Engineer: The target is a bacterial signal transduction histidine kinase dimerisation/phosphoacceptor domain-containing protein.

Target sequence: MGTPSEPVSLSADQIGELNRQLSNMRHDINNHLSLIMAAVELIRYKPQMGERMMVTLAEQPPKISEALRKFSVEFEGALRITRS

Starting nanobody, numbered sequentially along the chain: QVQLVESGGGLVQAGGSLRLSCAASGFTGDIYQDHWYRQAPGKEREWVAAISKLAGSIHYADSVKGRFTISRDNAKNTVYLQMNSLKPEDTAVYYCNVIALDDDGHLRAYWGQGTQVTVSS

Here is the predicted structure of the unmutated complex.
């Protein structure tokens, strides 16, 4: 991960937009974590649903990774950071 | 058709109490977890409390432990948040969040519209 060669100035509007995007990412990740925990409880306490809940579990980590990636793209774009 | 309706918010003096309700309707399957979140102006939405039906467990954020109590009435499909010893810092819109199966058997998170709590000093 590179750093910008010069200081970066962000306007209040640009900072506000980054904060909204960060909030969106946090919300999405928290929802996925909640679904993981609920699926684990269902596997433990209602084993007849186990196959379906294992699918739900497997689906959540890629969605968390995607939420992180989306914010990373916005953050790096706003701060003019070039990935190496 | 699925609805979560929060109620019980209002204006209260510091040190006072309020009881929030979240009535769930339109769910065809079981509700497995109930949560309360809150969002103060200009701040992130913050988790407050959780109750899990299957685990029989209750959890609280450190900032509210000892002051808030979450409970559930399964017959009414309603979750409650009893808020005691309220502080101005508790001022926020409080949101109900429910984890349940949808009609296709997929696990989903559902949110209510929120109810305003204002604690005056």
């Amino acid at each position: 991960m590179g750093t910008p060669s010069e200081p970066v100035s962000l306007s209040a509007d640009q900072i506000g937009e980054l904060n909204r995007q960060l909030s969106n990412m946090r919300h999405d990740i928290n929802n996925h974590l909640s679904l993981i925990m609920a699926a684990v409880e269902l596997i433990r306490y209602k084993p007849q649903m186990g196959e379906r809940m294992m699918v739900t579990l497997a689906e959540q980590p890629p969605k968390i990774s995607e939420a992180l990636r989306k914010f990373s793209v916005e953050f790096e774009g706003a701060l003019r950071i070039t990935r190496s | 058709q699925v609805q979560l309706v929060e109620s019980g918010g209002g204006l209260v003096q510091a040190g006072g109490s309020l009881r929030l309700s979240c009535a769930a309707s339109g769910f065809t399957g079981d509700i497995y977890q109930d949560h309360w979140y809150r969002q103060a102006p200009g701040k992130e939405r913050e988790w407050v409390a959780a109750i899990s039906k299957l685990a029989g467990s209750i959890h609280y954020a450190d900032s509210v432990k000892g002051r808030f109590t979450i409970s559930r009435d399964n017959a009414k499909n309603t979750v409650y948040l009893q808020m005691n010893s309220l502080k101005p810092e508790d001022t926020a819109v409080y949101y109900c969040n429910v984890i349940a199966l949808d009609d296709d058997g997929h696990l989903r998170a559902y949110w209510g519209q929120g109810t305003q709590v204002t604690v005056s000093s």

Analyst: All structures here, and all gains, losses or ties in binding, are computed rather than measured.

Engineer: The first round makes L54V and I99Y in the nanobody. Should this pair be avoided?

Analyst: No, predicted binding rises sharply, and this becomes the parent sequence. In CDR2, Leu54 lies against the target's Leu42 and Tyr45, while the shorter valine touches Glu41, Tyr45 and Lys46. In CDR3, Tyr99 keeps isoleucine's contacts with the target's Leu35 and Ala38 and adds Ser34. Broader coverage of the helix may help, but neither substitution can take the credit alone.

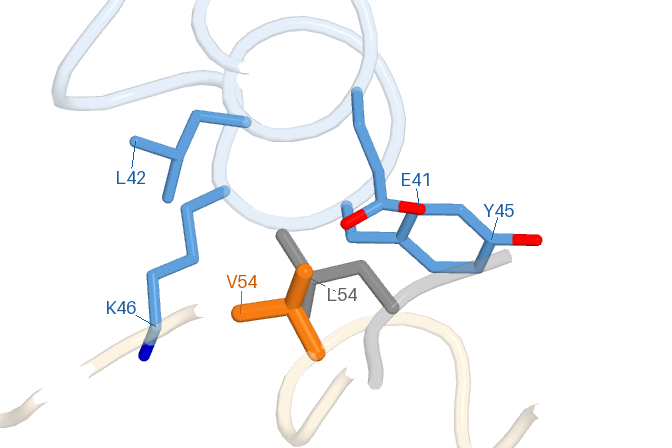
L54V beside target Glu41, Leu42, Tyr45 and Lys46, with the old side chain gray, the new one orange and target residues blue. Dashes in these pictures mark polar contacts in a single prediction; the text counts only contacts that most of the models share.

Engineer: Is Y32N with A55Y predicted to strengthen or weaken binding?

Analyst: To weaken it greatly. In the parent sequence, CDR1's Tyr32 rests on the target's Leu42, Lys46 and Met49, and Ala55 sits against Glu41 and Tyr45. The variant has no reliable pose, so I can only infer that asparagine gives up nonpolar contact or that tyrosine crowds position 55.

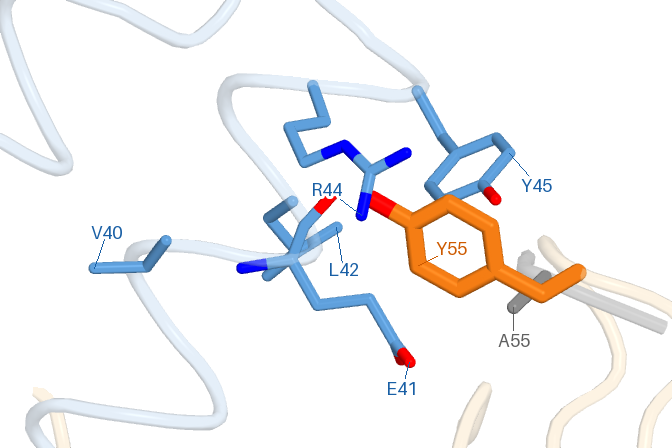
A55Y laid onto the earlier pose, near target Glu41, Leu42 and Tyr45.

Engineer: Would swapping the parent sequence for V54I with L101D improve our hit?

Analyst: No, it's a large predicted setback, with no dependable placement on the target. Isoleucine adds only a carbon where Val54 meets the target's Glu41, Tyr45 and Lys46. Aspartate puts a charge where CDR3's Leu101 touches the target's nonpolar Met49, which seems the likelier problem.

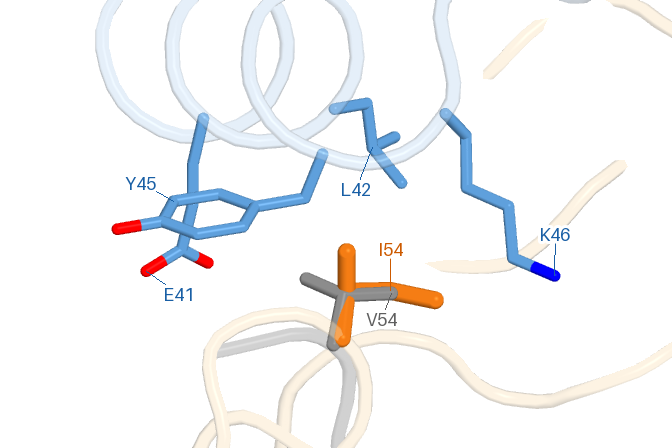
V54I near target Glu41, Leu42, Tyr45 and Lys46.

Engineer: Should we avoid G105M with L107Y, both in CDR3?

Analyst: Yes, modelled binding drops steeply and the pose becomes uncertain. Gly105 only grazes the target's Arg52 and Met53, but Leu107 nestles among Leu35, Ala38, Ala39, Leu42 and Met53. That nonpolar patch may not accommodate tyrosine's ring and hydroxyl, though methionine could contribute too.

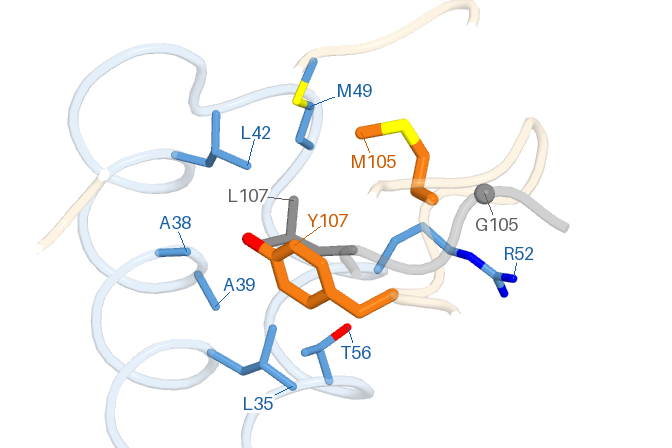
L107Y and G105M with target Leu35, Ala38, Ala39, Leu42 and Arg52.

Engineer: Do S52Q and A55G strengthen or weaken predicted binding?

Analyst: They weaken it severely, leaving no trustworthy pose. The binder's Ser52 hydrogen-bonds to the target's Glu41, and Ala55 touches Glu41 and Tyr45. Glutamine moves the polar group farther out, while glycine removes a methyl and loosens the backbone. Either might unsettle CDR2.

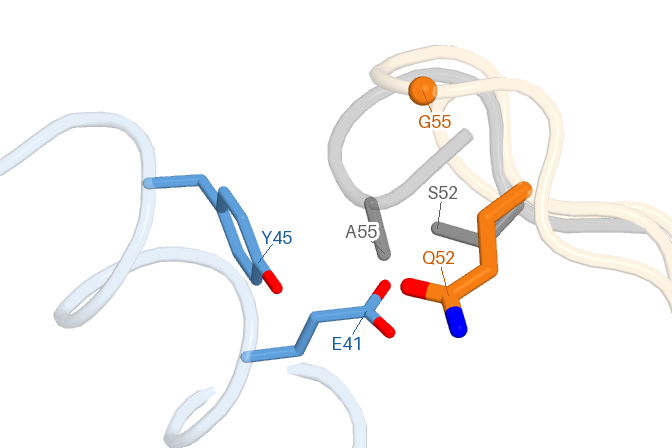
S52Q and A55G laid onto the earlier pose, beside target Glu41 and Tyr45.

Engineer: Would a variant with Y32S, Q33I, L101Y and G105S be an improvement?

Analyst: No, it's predicted to be far worse and can't be placed reliably. Ser32 lacks the ring that covers the target's Leu42, Lys46 and Met49. Ile33 cannot make Gln33's side-chain hydrogen bond to the target's Glu41. Tyr101 and Ser105 add bulk near the target's Met49 and Arg52, respectively. The blame can't be apportioned.

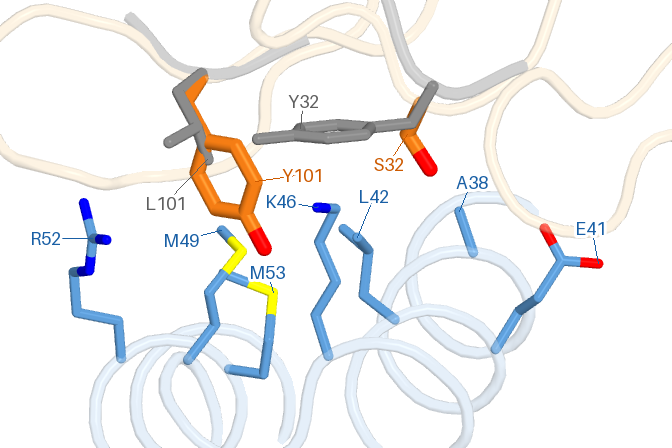
L101Y and Y32S laid onto the earlier pose, near target Leu42, Lys46 and Met49.

Engineer: Should S52F with Y99I be avoided?

Analyst: As a pair, yes: predicted binding falls a long way. Phe52 trades serine's hydrogen bond to the target's Glu41 for packing against Met37 and Glu41. Ile99 touches the target's Ser34 and Ala38 but loses Leu35. Elsewhere, Ala55's backbone gains a hydrogen bond to Glu41, while Val54 loses the target's Lys46 and Leu107 its Ala39. A nonpolar ring may be a poor neighbour for that carboxylate.

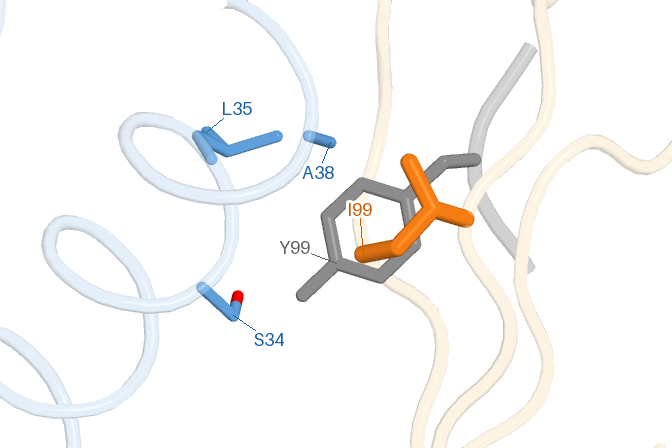
Y99I beside target Ser34, Leu35 and Ala38.

Engineer: Are S52R, V54L, Y99I and H106R together expected to strengthen or weaken binding?

Analyst: To strengthen it, and all four enter the parent sequence. In CDR3, His106 only brushes the target's Thr56, whereas Arg106 forms a salt bridge with Glu59. The binder's Arg52 lies against the target's Glu41, a sensible charge match, although the model shows only packing. Leu54 touches the target's Leu42 in place of Glu41, and framework Trp111 gains a hydrogen bond to Asn31. Ile99 again gives up Leu35, so its presence in this gain points toward Phe52 as the previous round's problem.

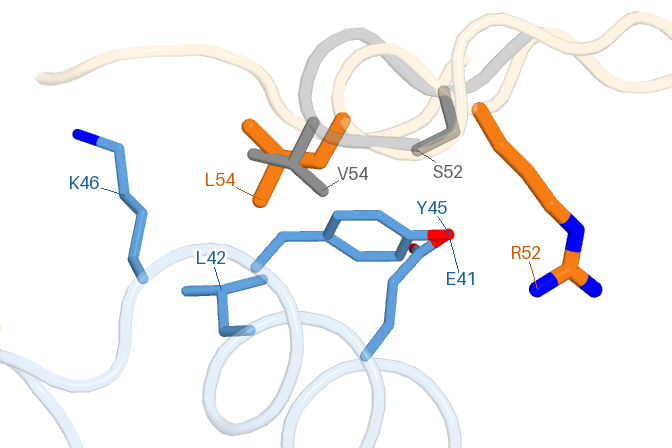
V54L and S52R with target Glu41, Leu42, Tyr45 and Lys46.

Engineer: Would moving to R106G with A109P improve our hit?

Analyst: No, it's a lateral change in the predictions, so the parent sequence stays. Gly106 loses the salt bridge to the target's Glu59. In CDR3, Pro109 sits against the target's Asn31 and Leu35, which alanine hardly reaches. Either the new packing offsets the loss or the bridge matters little.

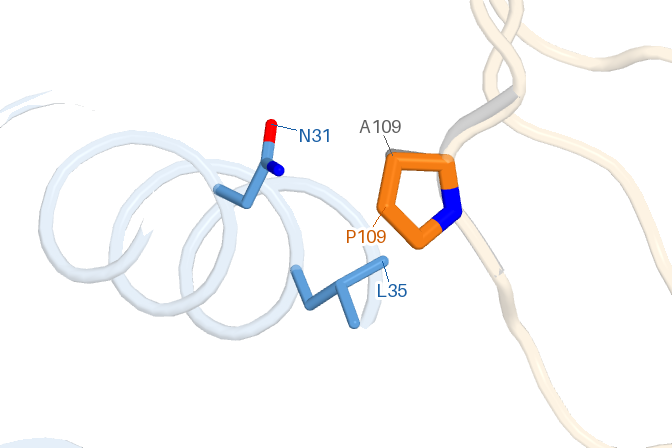
A109P beside target Asn31 and Leu35.

Engineer: Should we avoid Y32L with A109W?

Analyst: Not necessarily; the pair is predicted to be neutral, and it isn't kept. Leu32 preserves tyrosine's contact with the target's Leu42. Trp109 spreads over the target's Asn31, His32 and Leu35, while the binder's Leu54 loses Lys46. There appears to be room at 109, but filling it brings no net gain here.

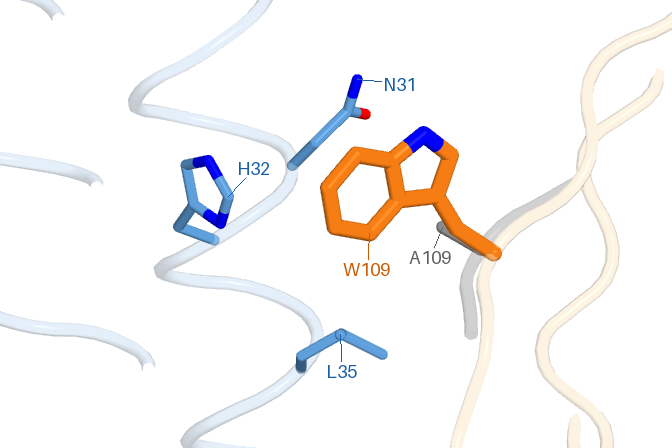
A109W against target Asn31, His32 and Leu35.

Engineer: Which way do R52L and R106H move predicted binding?

Analyst: Sharply down. Leu52 still touches the target's Glu41 but offers no positive charge, and His106 loses Glu59 without finding a steady partner. A new hydrogen bond from Tyr32 to the target's Lys46 doesn't rescue it. Since the R106G variant holds level without the salt bridge, I suspect mainly the nonpolar side chain at 52.

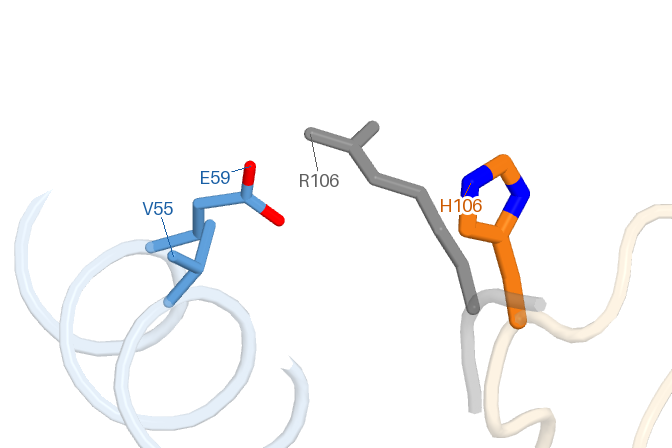
R106H near target Val55 and Glu59.

Engineer: Would Y32M, R52M, R106G and L107Y improve on the parent sequence?

Analyst: No, they make a major predicted setback with no credible pose. Met32 might still cover the target's Leu42, but both arginines go, one beside the target's Glu41 and one bridging to Glu59. Tyrosine also displaces Leu107 from the target's Ala38, Ala39 and Met53. Positions 52 and 107 are the main suspects, given the earlier losses.

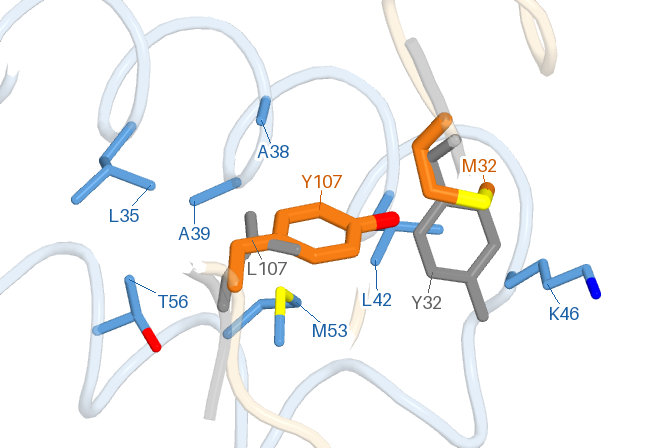
L107Y and Y32M with target Ala38, Ala39, Leu42 and Met53.

Engineer: Should the combination of Q33P, I99N, R106W and L107G be avoided?

Analyst: Yes, computed binding falls drastically, and the binder has no settled position. Proline removes Gln33's hydrogen bond to the target's Glu41, and tryptophan removes the bridge to Glu59. Asn99 is polar where isoleucine meets the target's Ser34 and Ala38, and Gly107 has no side chain for the nonpolar patch. Any of these could matter.

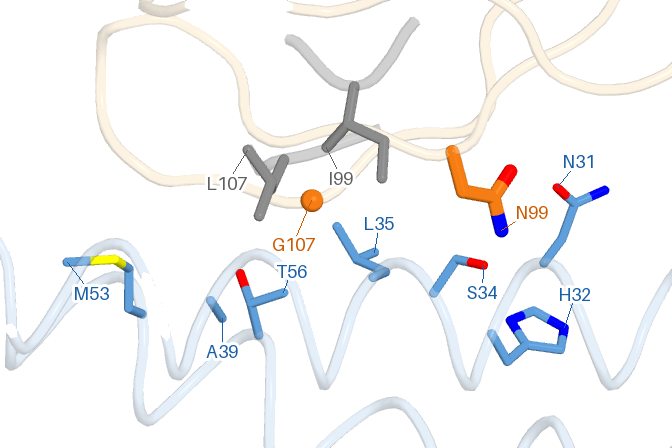
L107G and I99N with target Ser34, Leu35, Ala39 and Met53.

Engineer: Are A55N, G105S, R108Y and A109D predicted to strengthen or weaken binding?

Analyst: To weaken it. Asn55 keeps alanine's contact with the target's Tyr45, and Tyr108, like arginine, only skims Leu35. Ser105 gains a hydrogen bond to the target's Arg52, and Asp109 settles against Asn31 and Leu35. These contacts don't explain the loss, though shielding aspartate's charge from water could be costly.

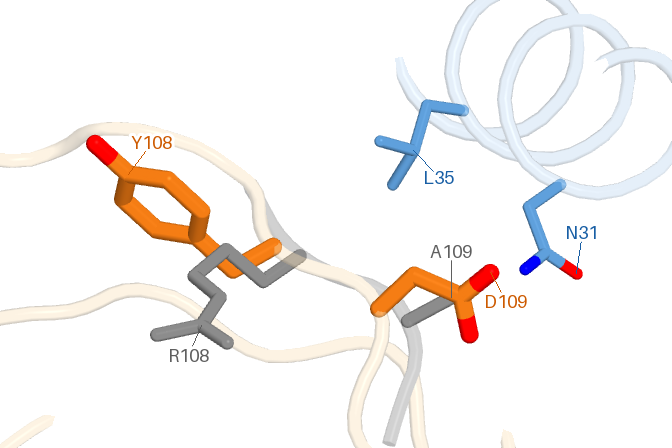
A109D and R108Y near target Asn31 and Leu35.

Engineer: Would switching to A55V, G105R, R106K and L107A improve our hit?

Analyst: No, the prediction is much worse. Ala107 keeps the target's Met53 and gains a backbone hydrogen bond to Thr56, but loses Ala38 and Ala39. Lys106 still bridges to the target's Glu59, yet comes close to its like-charged Arg52. Val55 shifts from the target's Tyr45 to Glu41, and Arg105 makes little contact. An underfilled patch and charge repulsion are both plausible causes.

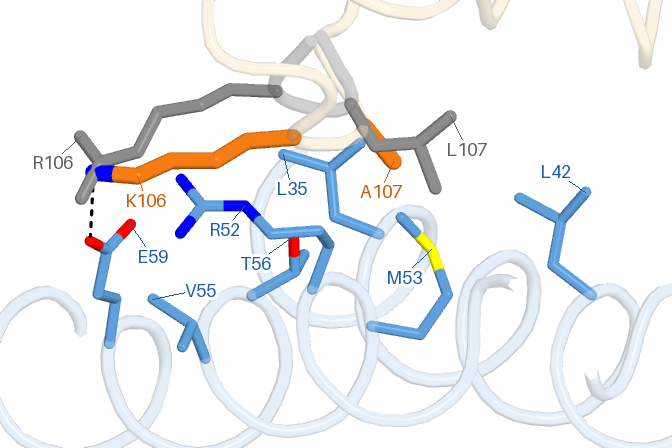
L107A and R106K with target Arg52, Met53, Thr56 and Glu59.

Engineer: Should D30P with A109N be avoided?

Analyst: No, it boosts predicted binding, and both join the parent sequence. Where alanine hardly touches, Asn109 lies against the target's Asn31 and Leu35 and hydrogen-bonds to Ser34 and the backbone of Asn31. Ile99 also regains the target's Leu35. A neutral amide can both donate and accept hydrogen bonds, which probably suits this spot. Neither residue at CDR1 position 30 has steady target contact, though proline could help by stiffening the loop.

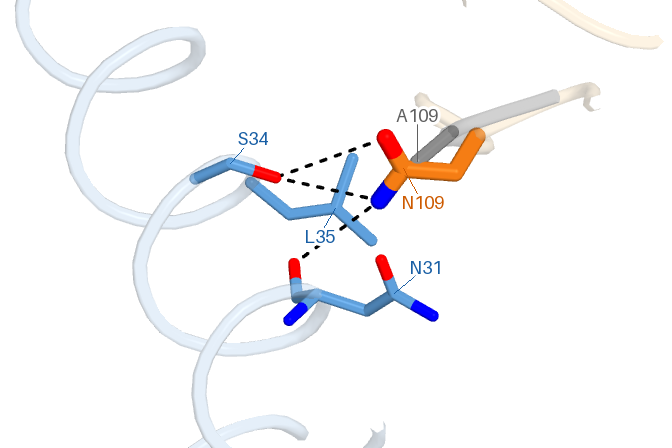
A109N beside target Asn31, Ser34 and Leu35.

Engineer: Do L54F and L107H strengthen or weaken modelled binding?

Analyst: They weaken it greatly, and no convincing pose emerges. Phenylalanine adds bulk where Leu54 meets the target's Leu42, Tyr45 and Lys46. Histidine brings a polar ring to Leu107's place among the target's Ala38, Ala39, Leu42 and Met53. That mismatch would fit the other losses involving 107, though it isn't isolated.

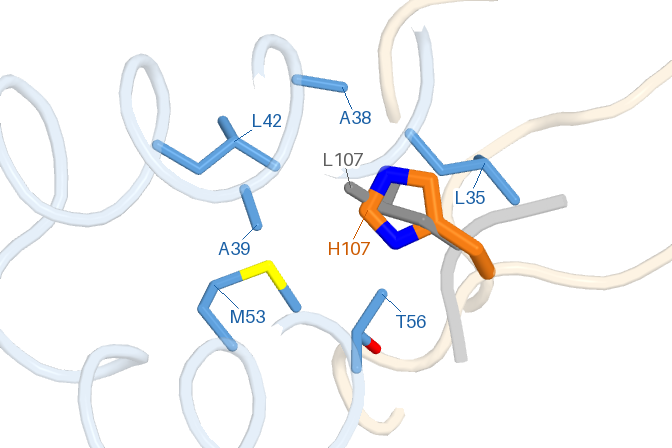
L107H among target Leu35, Ala38, Ala39, Leu42 and Met53.

Engineer: Would Y32W, L54Y, G105Q and N109M be an improvement?

Analyst: No, they're a predicted setback. Trp32 gives up the target's Lys46 but touches Glu41, Leu42 and Tyr45, hydrogen-bonding to Glu41 and the backbone of Ala38. Gln105 reaches the target's Met49 and Arg52. However, Tyr54 loses the target's Leu42, and Met109 keeps the packing without asparagine's hydrogen bonds. Those losses may outweigh the additions.

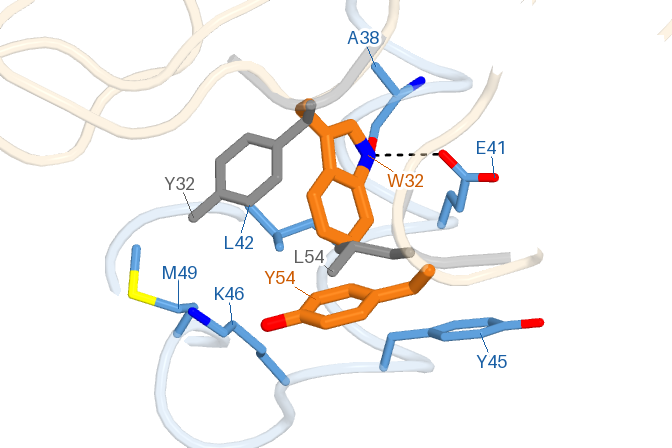
Y32W and L54Y with target Ala38, Glu41, Leu42, Tyr45 and Lys46.

Engineer: Which design comes out best overall?

Analyst: The one carrying D30P, S52R, H106R and A109N, with positions 54 and 99 back at their starting residues. It is predicted to bind far better than the start, with moderate confidence in the interface.

Its sequence is: QVQLVESGGGLVQAGGSLRLSCAASGFTGPIYQDHWYRQAPGKEREWVAAIRKLAGSIHYADSVKGRFTISRDNAKNTVYLQMNSLKPEDTAVYYCNVIALDDDGRLRNYWGQGTQVTVSS

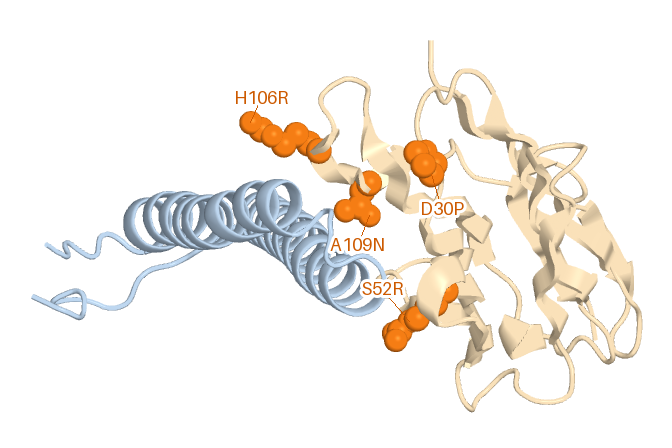
The final complex, with the target pale blue, the binder pale orange and side chains that differ from the start as orange spheres.

Engineer: What does this target want from a binder?

Analyst: The predictions favor nonpolar packing along its helices, flanked by matched polar groups, though every round changes several positions at once. Leu107 covers the target's Ala38, Ala39, Leu42 and Met53, and every variant replacing it fares far worse. Around it, the favored residues are leucine at 101 for the target's Met49, isoleucine or tyrosine at 99 for Ser34 and Ala38, tyrosine or leucine at 32 for Leu42, and leucine or valine at 54 with alanine at 55 for Tyr45.

For the polar partners, the predictions favor Gln33 and arginine or serine at 52 beside the target's Glu41, and Asn109 for its Asn31 and Ser34. Arg106 pairs with the target's Glu59, though that bridge may be dispensable. In the framework, Glu44 pairs with the target's Arg26, and Trp111 meets its Asn31.

They disfavor shrinking Leu107 or giving it a ring, nonpolar residues at 52, aromatics at 54, small polar residues at 32 and a charge at 101. Extra contacts alone are no guarantee of better predicted binding.